The target is the GlcG protein from Pseudomonadota.

Target sequence: MLTKRSLSLADAQFLADEVCKASAVVGKFPVSVAVVDASTFLQSLARMDGAPLFSAEGAYDKARSAAEGGHPTTFFEEPLNAGRYSVLKLPHTPIEGGIPVIVDGQCVGAVGVGGAPPHLDAQFAQTAIDAFLAREAGQ

Starting antibody Fv, with each chain numbered sequentially: VH: QVQLQESGPGLVKPSQTLSLTCSFSGFSLNDPSTAVGWIRQPSGKGLEWLAHINWLGYEYYNPSLKSRLTISKDTSKNQVSLKITSVTAADTAVYFCARKRSYLRYFGSWGQGTLVTVSS VL: DIQMTQSTSSLSASVGDRVTITCRASQSIDKELNWYQQKPGKAVKLLIYWTFILESGVPSRFSGSGSGTDYTLTISSLQQEDFATYFCQQYHNGLFTFGQGTKLEIK

Structure prediction before any mutation:
């Protein structure tokens, strides 16, 4: 029997709030954020006022893909950009903006962001995860 | 603590192959979205990106120099190497290695650089 | 290939001055532009990415602006530690090209 660590709802809400704060600092890109747990199920979704309507589903797809893969969604994007078109048959989103939450070498969930340029989506996600990990180290 | 250190031959004769090694610590090329690249700066001149290699092994080269460049990695040793063939005096420069993450479209952590002079 | 031009190679200014450094791309780069600072004997430092976003720890006196082909770095009130060479760098289309640099010197 394996014991598996996973994000709590409170953790997911903290992560979503930190994404929204990171986006607000830039001030030009209202986003949607989705946080999934270690089982890849949605725990928190926030759509900022003004975020593109498609961004909420996009954020969730990125979060789920990152949690299932245990890698940033760029893991799927890089081979595709290099010509491995069979990547398109995988049930995941090959678009930058999904980042797994890794604690002690374990994927405990993931953050997905949509609505900004994809590299900024990923940066907002990573900023939130960095804040979360710093909080966990300080406790 | 992210640190990168370049090593190279110091002096290379024209027409030979220049070999450079970047040794780094505080991260691994197994880390997702991580890449290491090479940038050079001739004396009193601007910066020129040469190549980078990412955690998946994909290699990216400056198109103007691609025929002369080979980048490679040894993830177990935390090293990235660059070879430049058929060097001339125009290849005299300070050579930097730097860390890049794929979602960050910039080189955020740089080594101190190593001077390579191409001279007879 | 996208070429980046910093038309001013050297600029003299005094502490307290407002300084503007310009960078021009050979084609539109859709704000995918970074600014770096280089001081003698020190590692190159990222200041600004995506035209106007400050890297963590960079003083608020630094700002960036621009669109299309024309981009600027502004230092609102020059400090002693700001005398350095400044490079722009584009990343549009996944390639990286730098401007030639603008050396900011004490007047």
């Amino acid at each position: 029997m394996l014991t598996k660590r996973s994000l709590s709802l409170a953790d997911a809400q903290f992560l979503a709030d930190e994404v929204c704060k990171a986006s607000a600092v830039v001030g030009k890109f209202p986003v949607s954020v989705a946080v999934v747990d270690a089982s890849t199920f949605l725990q928190s979704l926030a759509r900022m006022d003004g975020a593109p309507l498609f961004s909420a589903e996009g954020a969730y797809d990125k979060a789920r893909s990152a949690a299932e893969g245990g890698h940033p969604t760029t893991f799927f994007e890089e081979p595709l950009n290099a010509g491995r078109y069979s990547v398109l048959k995988l049930p995941h989103t090959p678009i930058e903006g999904g980042i797994p939450v890794i604690v002690d070498g374990q994927c405990v969930g993931a953050v997905g962001v949509g609505g900004a340029p994809p590299h900024l989506d990923a940066q907002f996600a990573q900023t939130a995860i960095d804040a979360f990990l710093a909080r966990e180290a300080g406790q | 603590q992210v640190q990168l250190q370049e090593s190279g031959p110091g002096l290379v004769k024209p027409s030979q192959t220049l070999s450079l090694t970047c040794s780094f610590s505080g991260f691994s090329l197994n880390d997702p979205s991580t890449a290491v690249g090479w940038i050079r700066q001739p004396s009193g001149k601007g910066l020129e990106w040469l190549a980078h290699i990412n955690w998946l092994g994909y290699e990216y080269y400056n198109p103007s120099l691609k025929s002369r460049l080979t980048i490679s990695k040894d993830t177990s040793k935390n090293q990235v190497s660059l070879k430049i063939t058929s060097v001339t005096a125009a290849d005299t420069a300070v050579y930097f290695c730097a860390r890049k993450r794929s979602y960050l479209r910039y080189f955020g952590s740089w080594g101190q650089g190593t001077l390579v002079t191409v001279s007879s | 290939d996208i070429q980046m031009t910093q038309s001013t190679s050297s600029l003299s200014a005094s502490v307290g001055d407002r300084v503007t450094i310009t960078c021009r791309a050979s084609q539109s780069i859709d704000k995918e532009l970074n600014w770096y600072q280089q001081k003698p004997g020190k590692a190159v430092k990222l200041l600004i990415y995506w035209t106007f976003i400050l890297e963590s720890g960079v003083p608020s006196r630094f700002s960036g602006s621009g669109s299309g082909t024309d981009y600027t770095l502004t230092i609102s009130s020059l400090q002693q530690e700001d005398f350095a060479t400044y490079f722009c760098q584009q990343y549009h289309n996944g390639l990286f090209t730098f401007g030639q640099g603008t050396k900011l010197e004490i007047k």

Every structure and every verdict on binding here comes from a computed prediction rather than a measurement.

Problem: Is the heavy Arg101Pro candidate predicted to bind more strongly or more weakly than the starting antibody?

Solution: Much more weakly. Heavy Arg101, in CDR-H3, only grazes target Gln126, yet the proline candidate has no reliable docked structure. So faint a contact hardly explains the drop. Proline restricts the backbone and may distort the loop in this sequence.

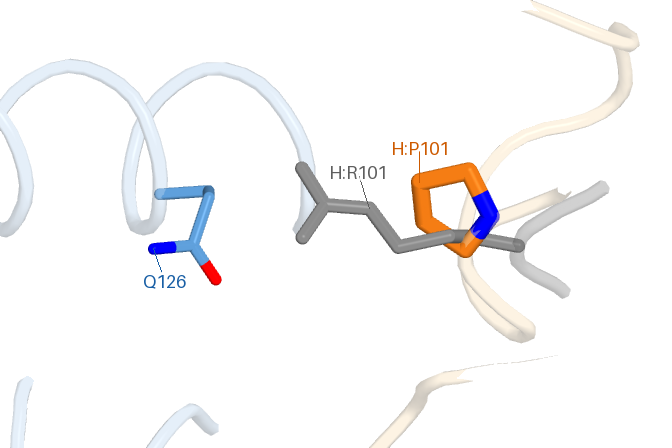
Heavy Arg101Pro near target Gln126, with the old side chain in gray, the new one in orange and the target in blue. These views use one predicted model apiece and draw its polar contacts as dashes; only those that persist from model to model count as bonds in the text.

Problem: Can I order light Phe52Leu without worrying about losing binding?

Solution: No, predicted binding drops. In CDR-L2, light Phe52 rests against target Val26 and Lys28, and with leucine the antibody's placement becomes uncertain. Leucine is still hydrophobic, so the breadth of the aromatic ring may be what suits this patch.

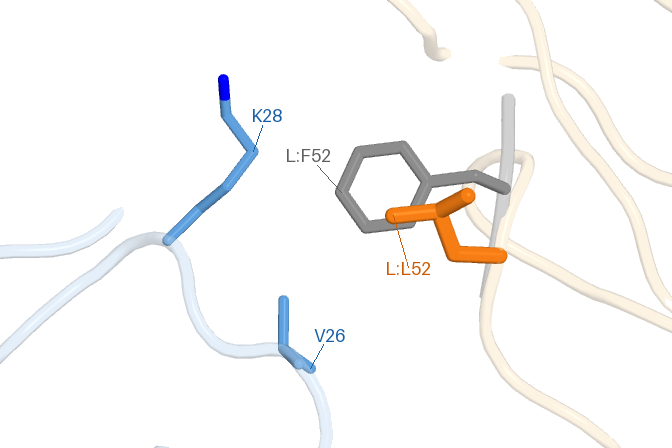
Light Phe52Leu beside target Val26 and Lys28.

Problem: Would heavy Leu104Ser make the binder better?

Solution: Probably, yes; predicted binding improves. Heavy Leu104 in CDR-H3 leans on target Gln123, whereas the small, polar serine makes no lasting contact. Elsewhere, heavy Arg105 and light Glu32 gain hydrogen bonds to target His119, and light Asp30 forms a salt bridge with target Lys28. Heavy Tyr103 and Arg105 both let go of target Glu96. Removing bulk may allow the interface to settle around His119. This candidate becomes the parent sequence on which further replacements are made.

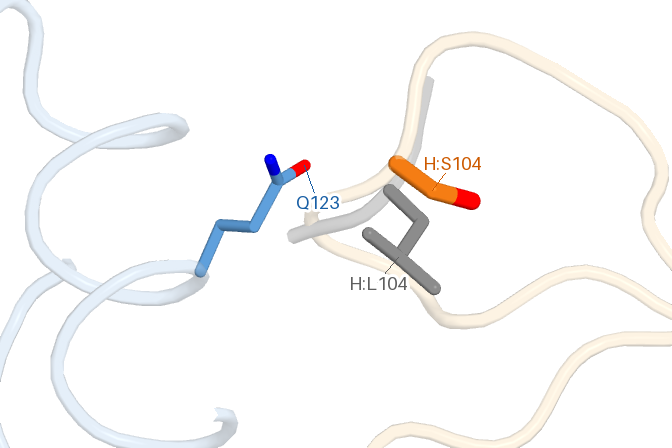
Heavy Leu104Ser next to target Gln123.

Problem: Should we expect light Trp50Val to bind more strongly or more weakly than the parent sequence?

Solution: Far more weakly, by prediction. Light Trp50 in CDR-L2 covers a hydrophobic cluster of target Val26, Phe29 and Leu120. Valine yields no convincing complex, probably because it is too small to span that surface.

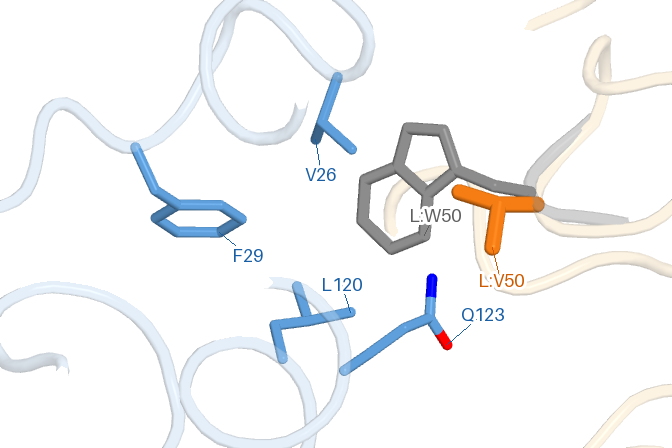
Light Trp50Val laid onto the parent's pose, with target Val26, Phe29, Leu120 and Gln123.

Problem: Is heavy Tyr103Asn safe to order if I want to keep binding?

Solution: No, binding is expected to fall. This CDR-H3 tyrosine lies along a target helix at Ala122, Gln123 and Gln126. Asparagine instead meets target Thr74 and hydrogen-bonds to Glu96, and the antibody shifts. Some contacts appear, including heavy Trp55 against target Phe75, but the links from light Asp30 and Glu32 vanish, as does the hydrogen bond from heavy Tyr60 to target Glu78. The gains apparently cannot make up for these losses and the missing ring.

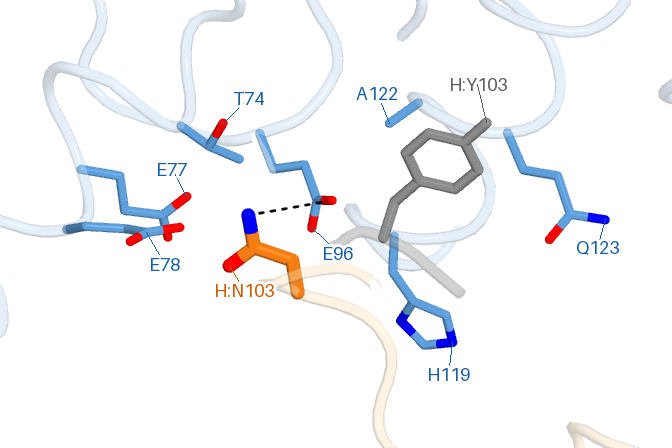
Heavy Tyr103Asn among target residues including Thr74, Glu96, Ala122 and Gln123.

Problem: Would heavy Leu56Val improve the antibody?

Solution: Probably not; the prediction is much worse. Heavy Leu56 in CDR-H2 nestles against target Phe75 and Glu78, and the valine candidate cannot be placed with confidence. Valine is shorter and branches closer to the backbone, so it may fail to reach this helix.

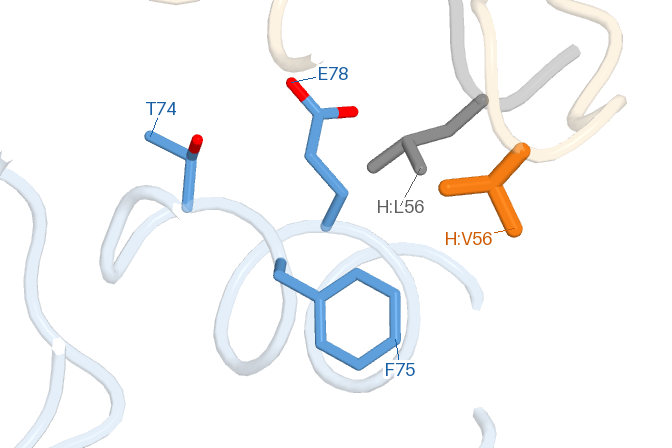
Heavy Leu56Val facing target Thr74, Phe75 and Glu78.

Problem: Is a candidate with heavy Tyr103Leu and light Tyr49His a stronger or weaker predicted binder than the parent sequence?

Solution: Weaker. Heavy residue 103 again leaves target Ala122, Gln123 and Gln126, this time for Thr74, Glu77 and Glu78. In the light framework, histidine hydrogen-bonds to target Gln123, which the parent's tyrosine only brushes. The antibody moves, and heavy Arg105 and light Glu32 lose their hydrogen bonds to target His119. Neither replacement can be blamed alone, although the resemblance to the asparagine candidate suggests that heavy Tyr103 helps hold the loop in place.

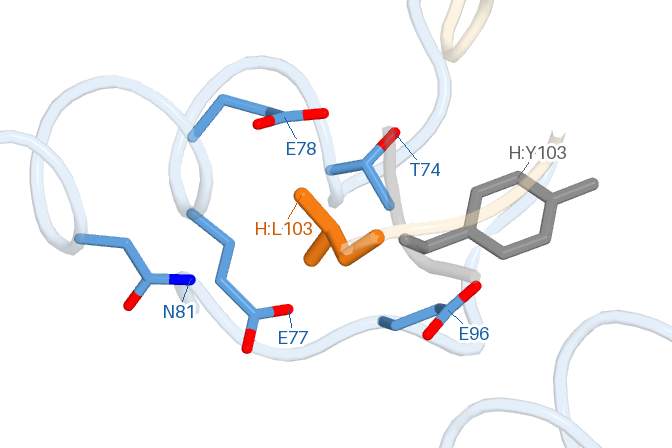
Heavy Tyr103Leu with the parent laid onto the new pose, near target Thr74, Glu77, Glu78, Asn81 and Glu96.

Problem: Can I order heavy Ser33Asp together with heavy Arg105Glu without risking binding?

Solution: No, predicted binding falls sharply. In the parent sequence, heavy Ser33 in CDR-H1 just reaches target Pro72, while heavy Arg105 in CDR-H3 lies against target His119 and hydrogen-bonds to it. The candidate has no dependable binding mode. Added negative charge may be unwelcome at a site containing target Glu78 and Glu96, but the two effects cannot be separated.

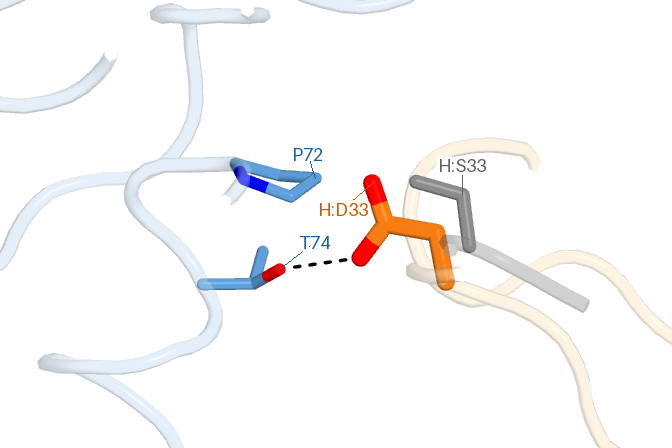
Heavy Ser33Asp near target Pro72 and Thr74.

Problem: Would heavy Tyr58Ile plus heavy Arg105Leu make a better binder?

Solution: Probably not; it looks far worse in the model, with no clear docking arrangement. Heavy Tyr58 in CDR-H2 normally spreads over target Glu78, Pro79 and Ala82. Isoleucine lacks its flat face, and leucine cannot reproduce the arginine side chain's hydrogen bonding at target His119. Either loss could be responsible.

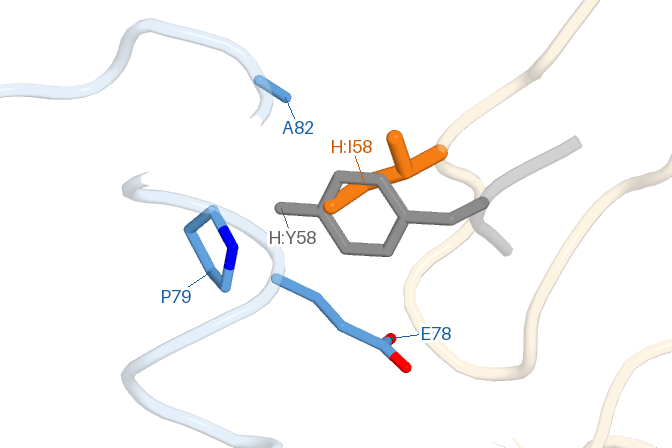
Heavy Tyr58Ile alongside target Glu78, Pro79 and Ala82.

Problem: Does heavy Arg105Ser alone strengthen or weaken predicted binding?

Solution: It weakens it greatly, and no trustworthy complex emerges. Serine can form hydrogen bonds, but it is probably too short to reach and cover target His119 as arginine does. Changing this position is therefore enough to cause a large drop.

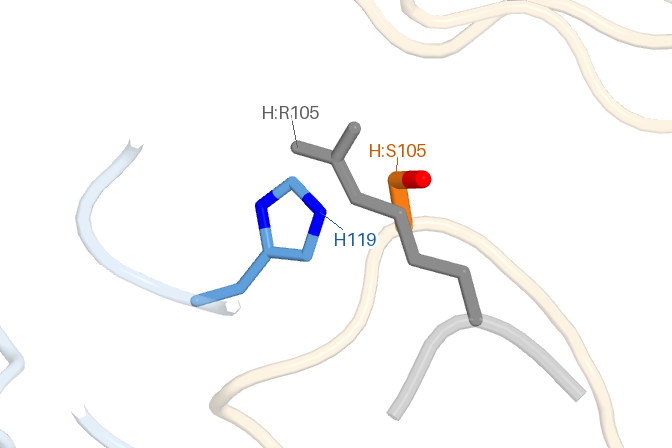
Heavy Arg105Ser beside target His119.

Problem: Can I order heavy Tyr106Arg with light Glu32Ser and count on keeping binding?

Solution: No, a steep loss is predicted. Heavy Tyr106 in CDR-H3 only skims target Gln123, while light Glu32 in CDR-L1 touches and hydrogen-bonds to target His119. With both replaced, the antibody's position is unresolved. Losing a partner for the histidine is a plausible cause, though the new arginine could also disturb CDR-H3.

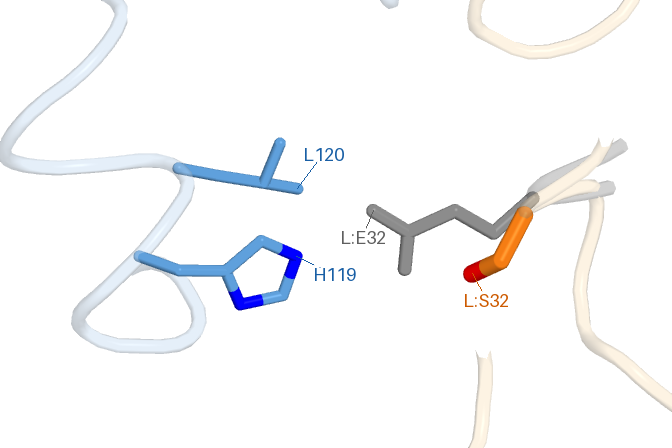
Light Glu32Ser laid onto the parent's pose, with target His119 and Leu120.

Problem: Would combining heavy Tyr58Phe and light Glu32Tyr help?

Solution: Probably not; computed binding is much poorer and the docking is unreliable. Phenylalanine keeps the ring that meets target Glu78, Pro79 and Ala82, dropping only the hydroxyl. The light replacement puts a bulky, neutral ring where a carboxylate meets target His119. That is the larger chemical change, but neither is tested alone.

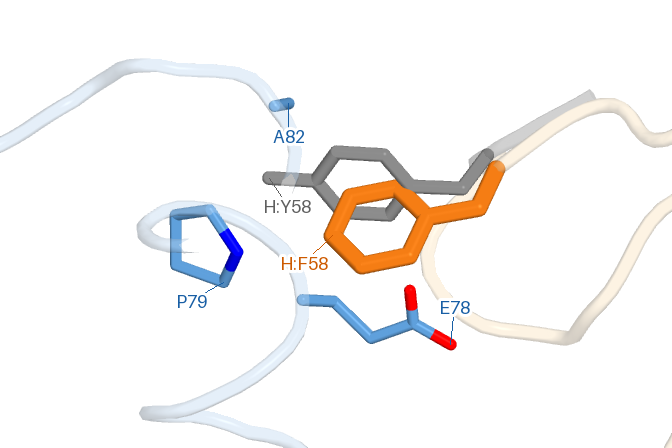
Heavy Tyr58Phe laid onto the parent's pose, with target Glu78, Pro79 and Ala82.

Problem: Is heavy Arg101Pro with heavy Ser102Gly expected to be a stronger or weaker binder than the parent sequence?

Solution: Stronger, according to the prediction. The old CDR-H3 residues make only glancing contacts, heavy Arg101 with target Gln126 and heavy Ser102 with target Thr74 and Glu96. Neither new residue holds a steady contact, but the antibody shifts. Heavy Tyr103 gives up packing against target Gln123 and reaches Pro72 and Ile99, heavy Trp55 meets target Phe75, and heavy Arg105 again pairs with target Glu96. Light Asp30 loses its salt bridge, and light Glu32 keeps only its hydrogen bond to target His119.

Flexible glycine may let the loop accommodate the rigid proline that fares so badly in the starting antibody. However, heavy Ser104 is also present now, and glycine is never tried alone. Both replacements join the parent sequence.

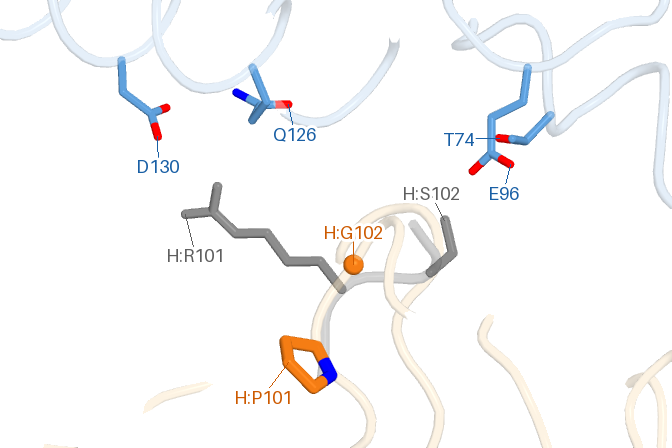
Heavy Arg101Pro and Ser102Gly with target Thr74, Glu96, Gln126 and Asp130.

Problem: Can I order heavy Arg105Tyr without fear of losing binding?

Solution: No, modelled binding drops a long way. Heavy Arg105 now forms a salt bridge with target Glu96 while resting on His119. Tyrosine offers bulk but no positive charge, and it gives no credible complex. Arginine's combination of reach, charge and hydrogen bonding seems hard to imitate.

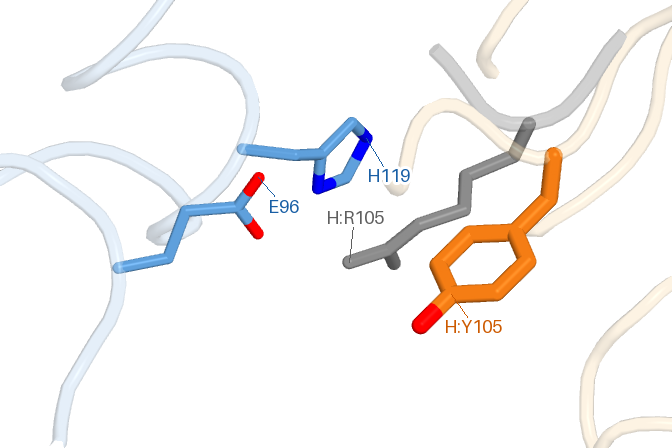
Heavy Arg105Tyr laid onto the parent's pose, with target Glu96 and His119.

Problem: Would heavy Ser104Leu together with heavy Arg105Tyr make the binder better?

Solution: Probably not; it is predicted to be far worse, with no well-defined placement. Heavy Ser104 scarcely contacts target Gln123, and restoring leucine does not offset removing the arginine that engages target Glu96 and His119. Since the tyrosine is already damaging alone, this says little about leucine.

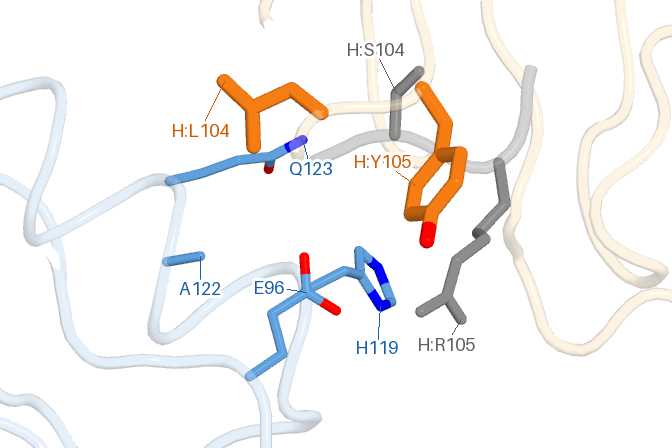
Heavy Ser104Leu and Arg105Tyr with target Glu96, His119, Ala122 and Gln123.

The best design overall carries heavy Arg101Pro, Ser102Gly and Leu104Ser. Its predicted binding is far better than the starting antibody's, although confidence in the modelled interface is only moderate.

Final sequence: VH: QVQLQESGPGLVKPSQTLSLTCSFSGFSLNDPSTAVGWIRQPSGKGLEWLAHINWLGYEYYNPSLKSRLTISKDTSKNQVSLKITSVTAADTAVYFCARKPGYSRYFGSWGQGTLVTVSS VL: DIQMTQSTSSLSASVGDRVTITCRASQSIDKELNWYQQKPGKAVKLLIYWTFILESGVPSRFSGSGSGTDYTLTISSLQQEDFATYFCQQYHNGLFTFGQGTKLEIK

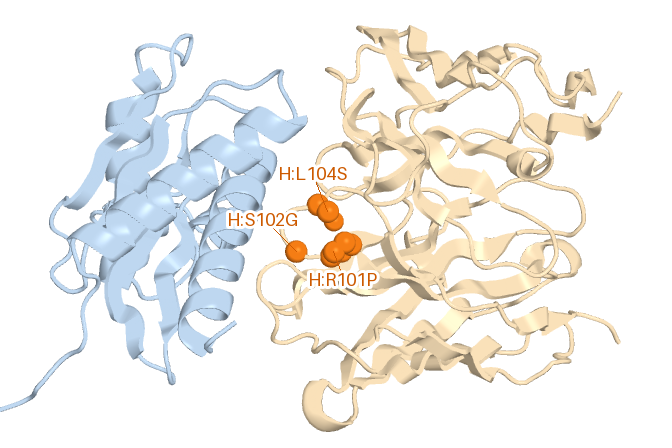
The whole final complex, with the target in pale blue, the antibody in pale orange and side chains that differ from the start as orange spheres.

For this target, the predictions favor large side chains at the main packing sites. Light Trp50 covers target Phe29, Pro117, His119 and Leu120, with aromatic light Phe52 on target Lys28 and Phe29. Heavy Trp55, Leu56 and Tyr58 line the target helix bearing Phe75, Glu78 and Ala82, while heavy Tyr103 reaches target Pro72, Ile99 and Ala122. The favored polar partners are heavy Arg105 for target Glu96 and His119 and, on evidence from paired replacements only, light Glu32 for target His119.

The predictions argue against shrinking the packing residues, even conservatively, or replacing heavy Arg105. They favor keeping those contacts and adjusting the CDR-H3 residues beside them, with proline, glycine and serine together at heavy positions 101, 102 and 104.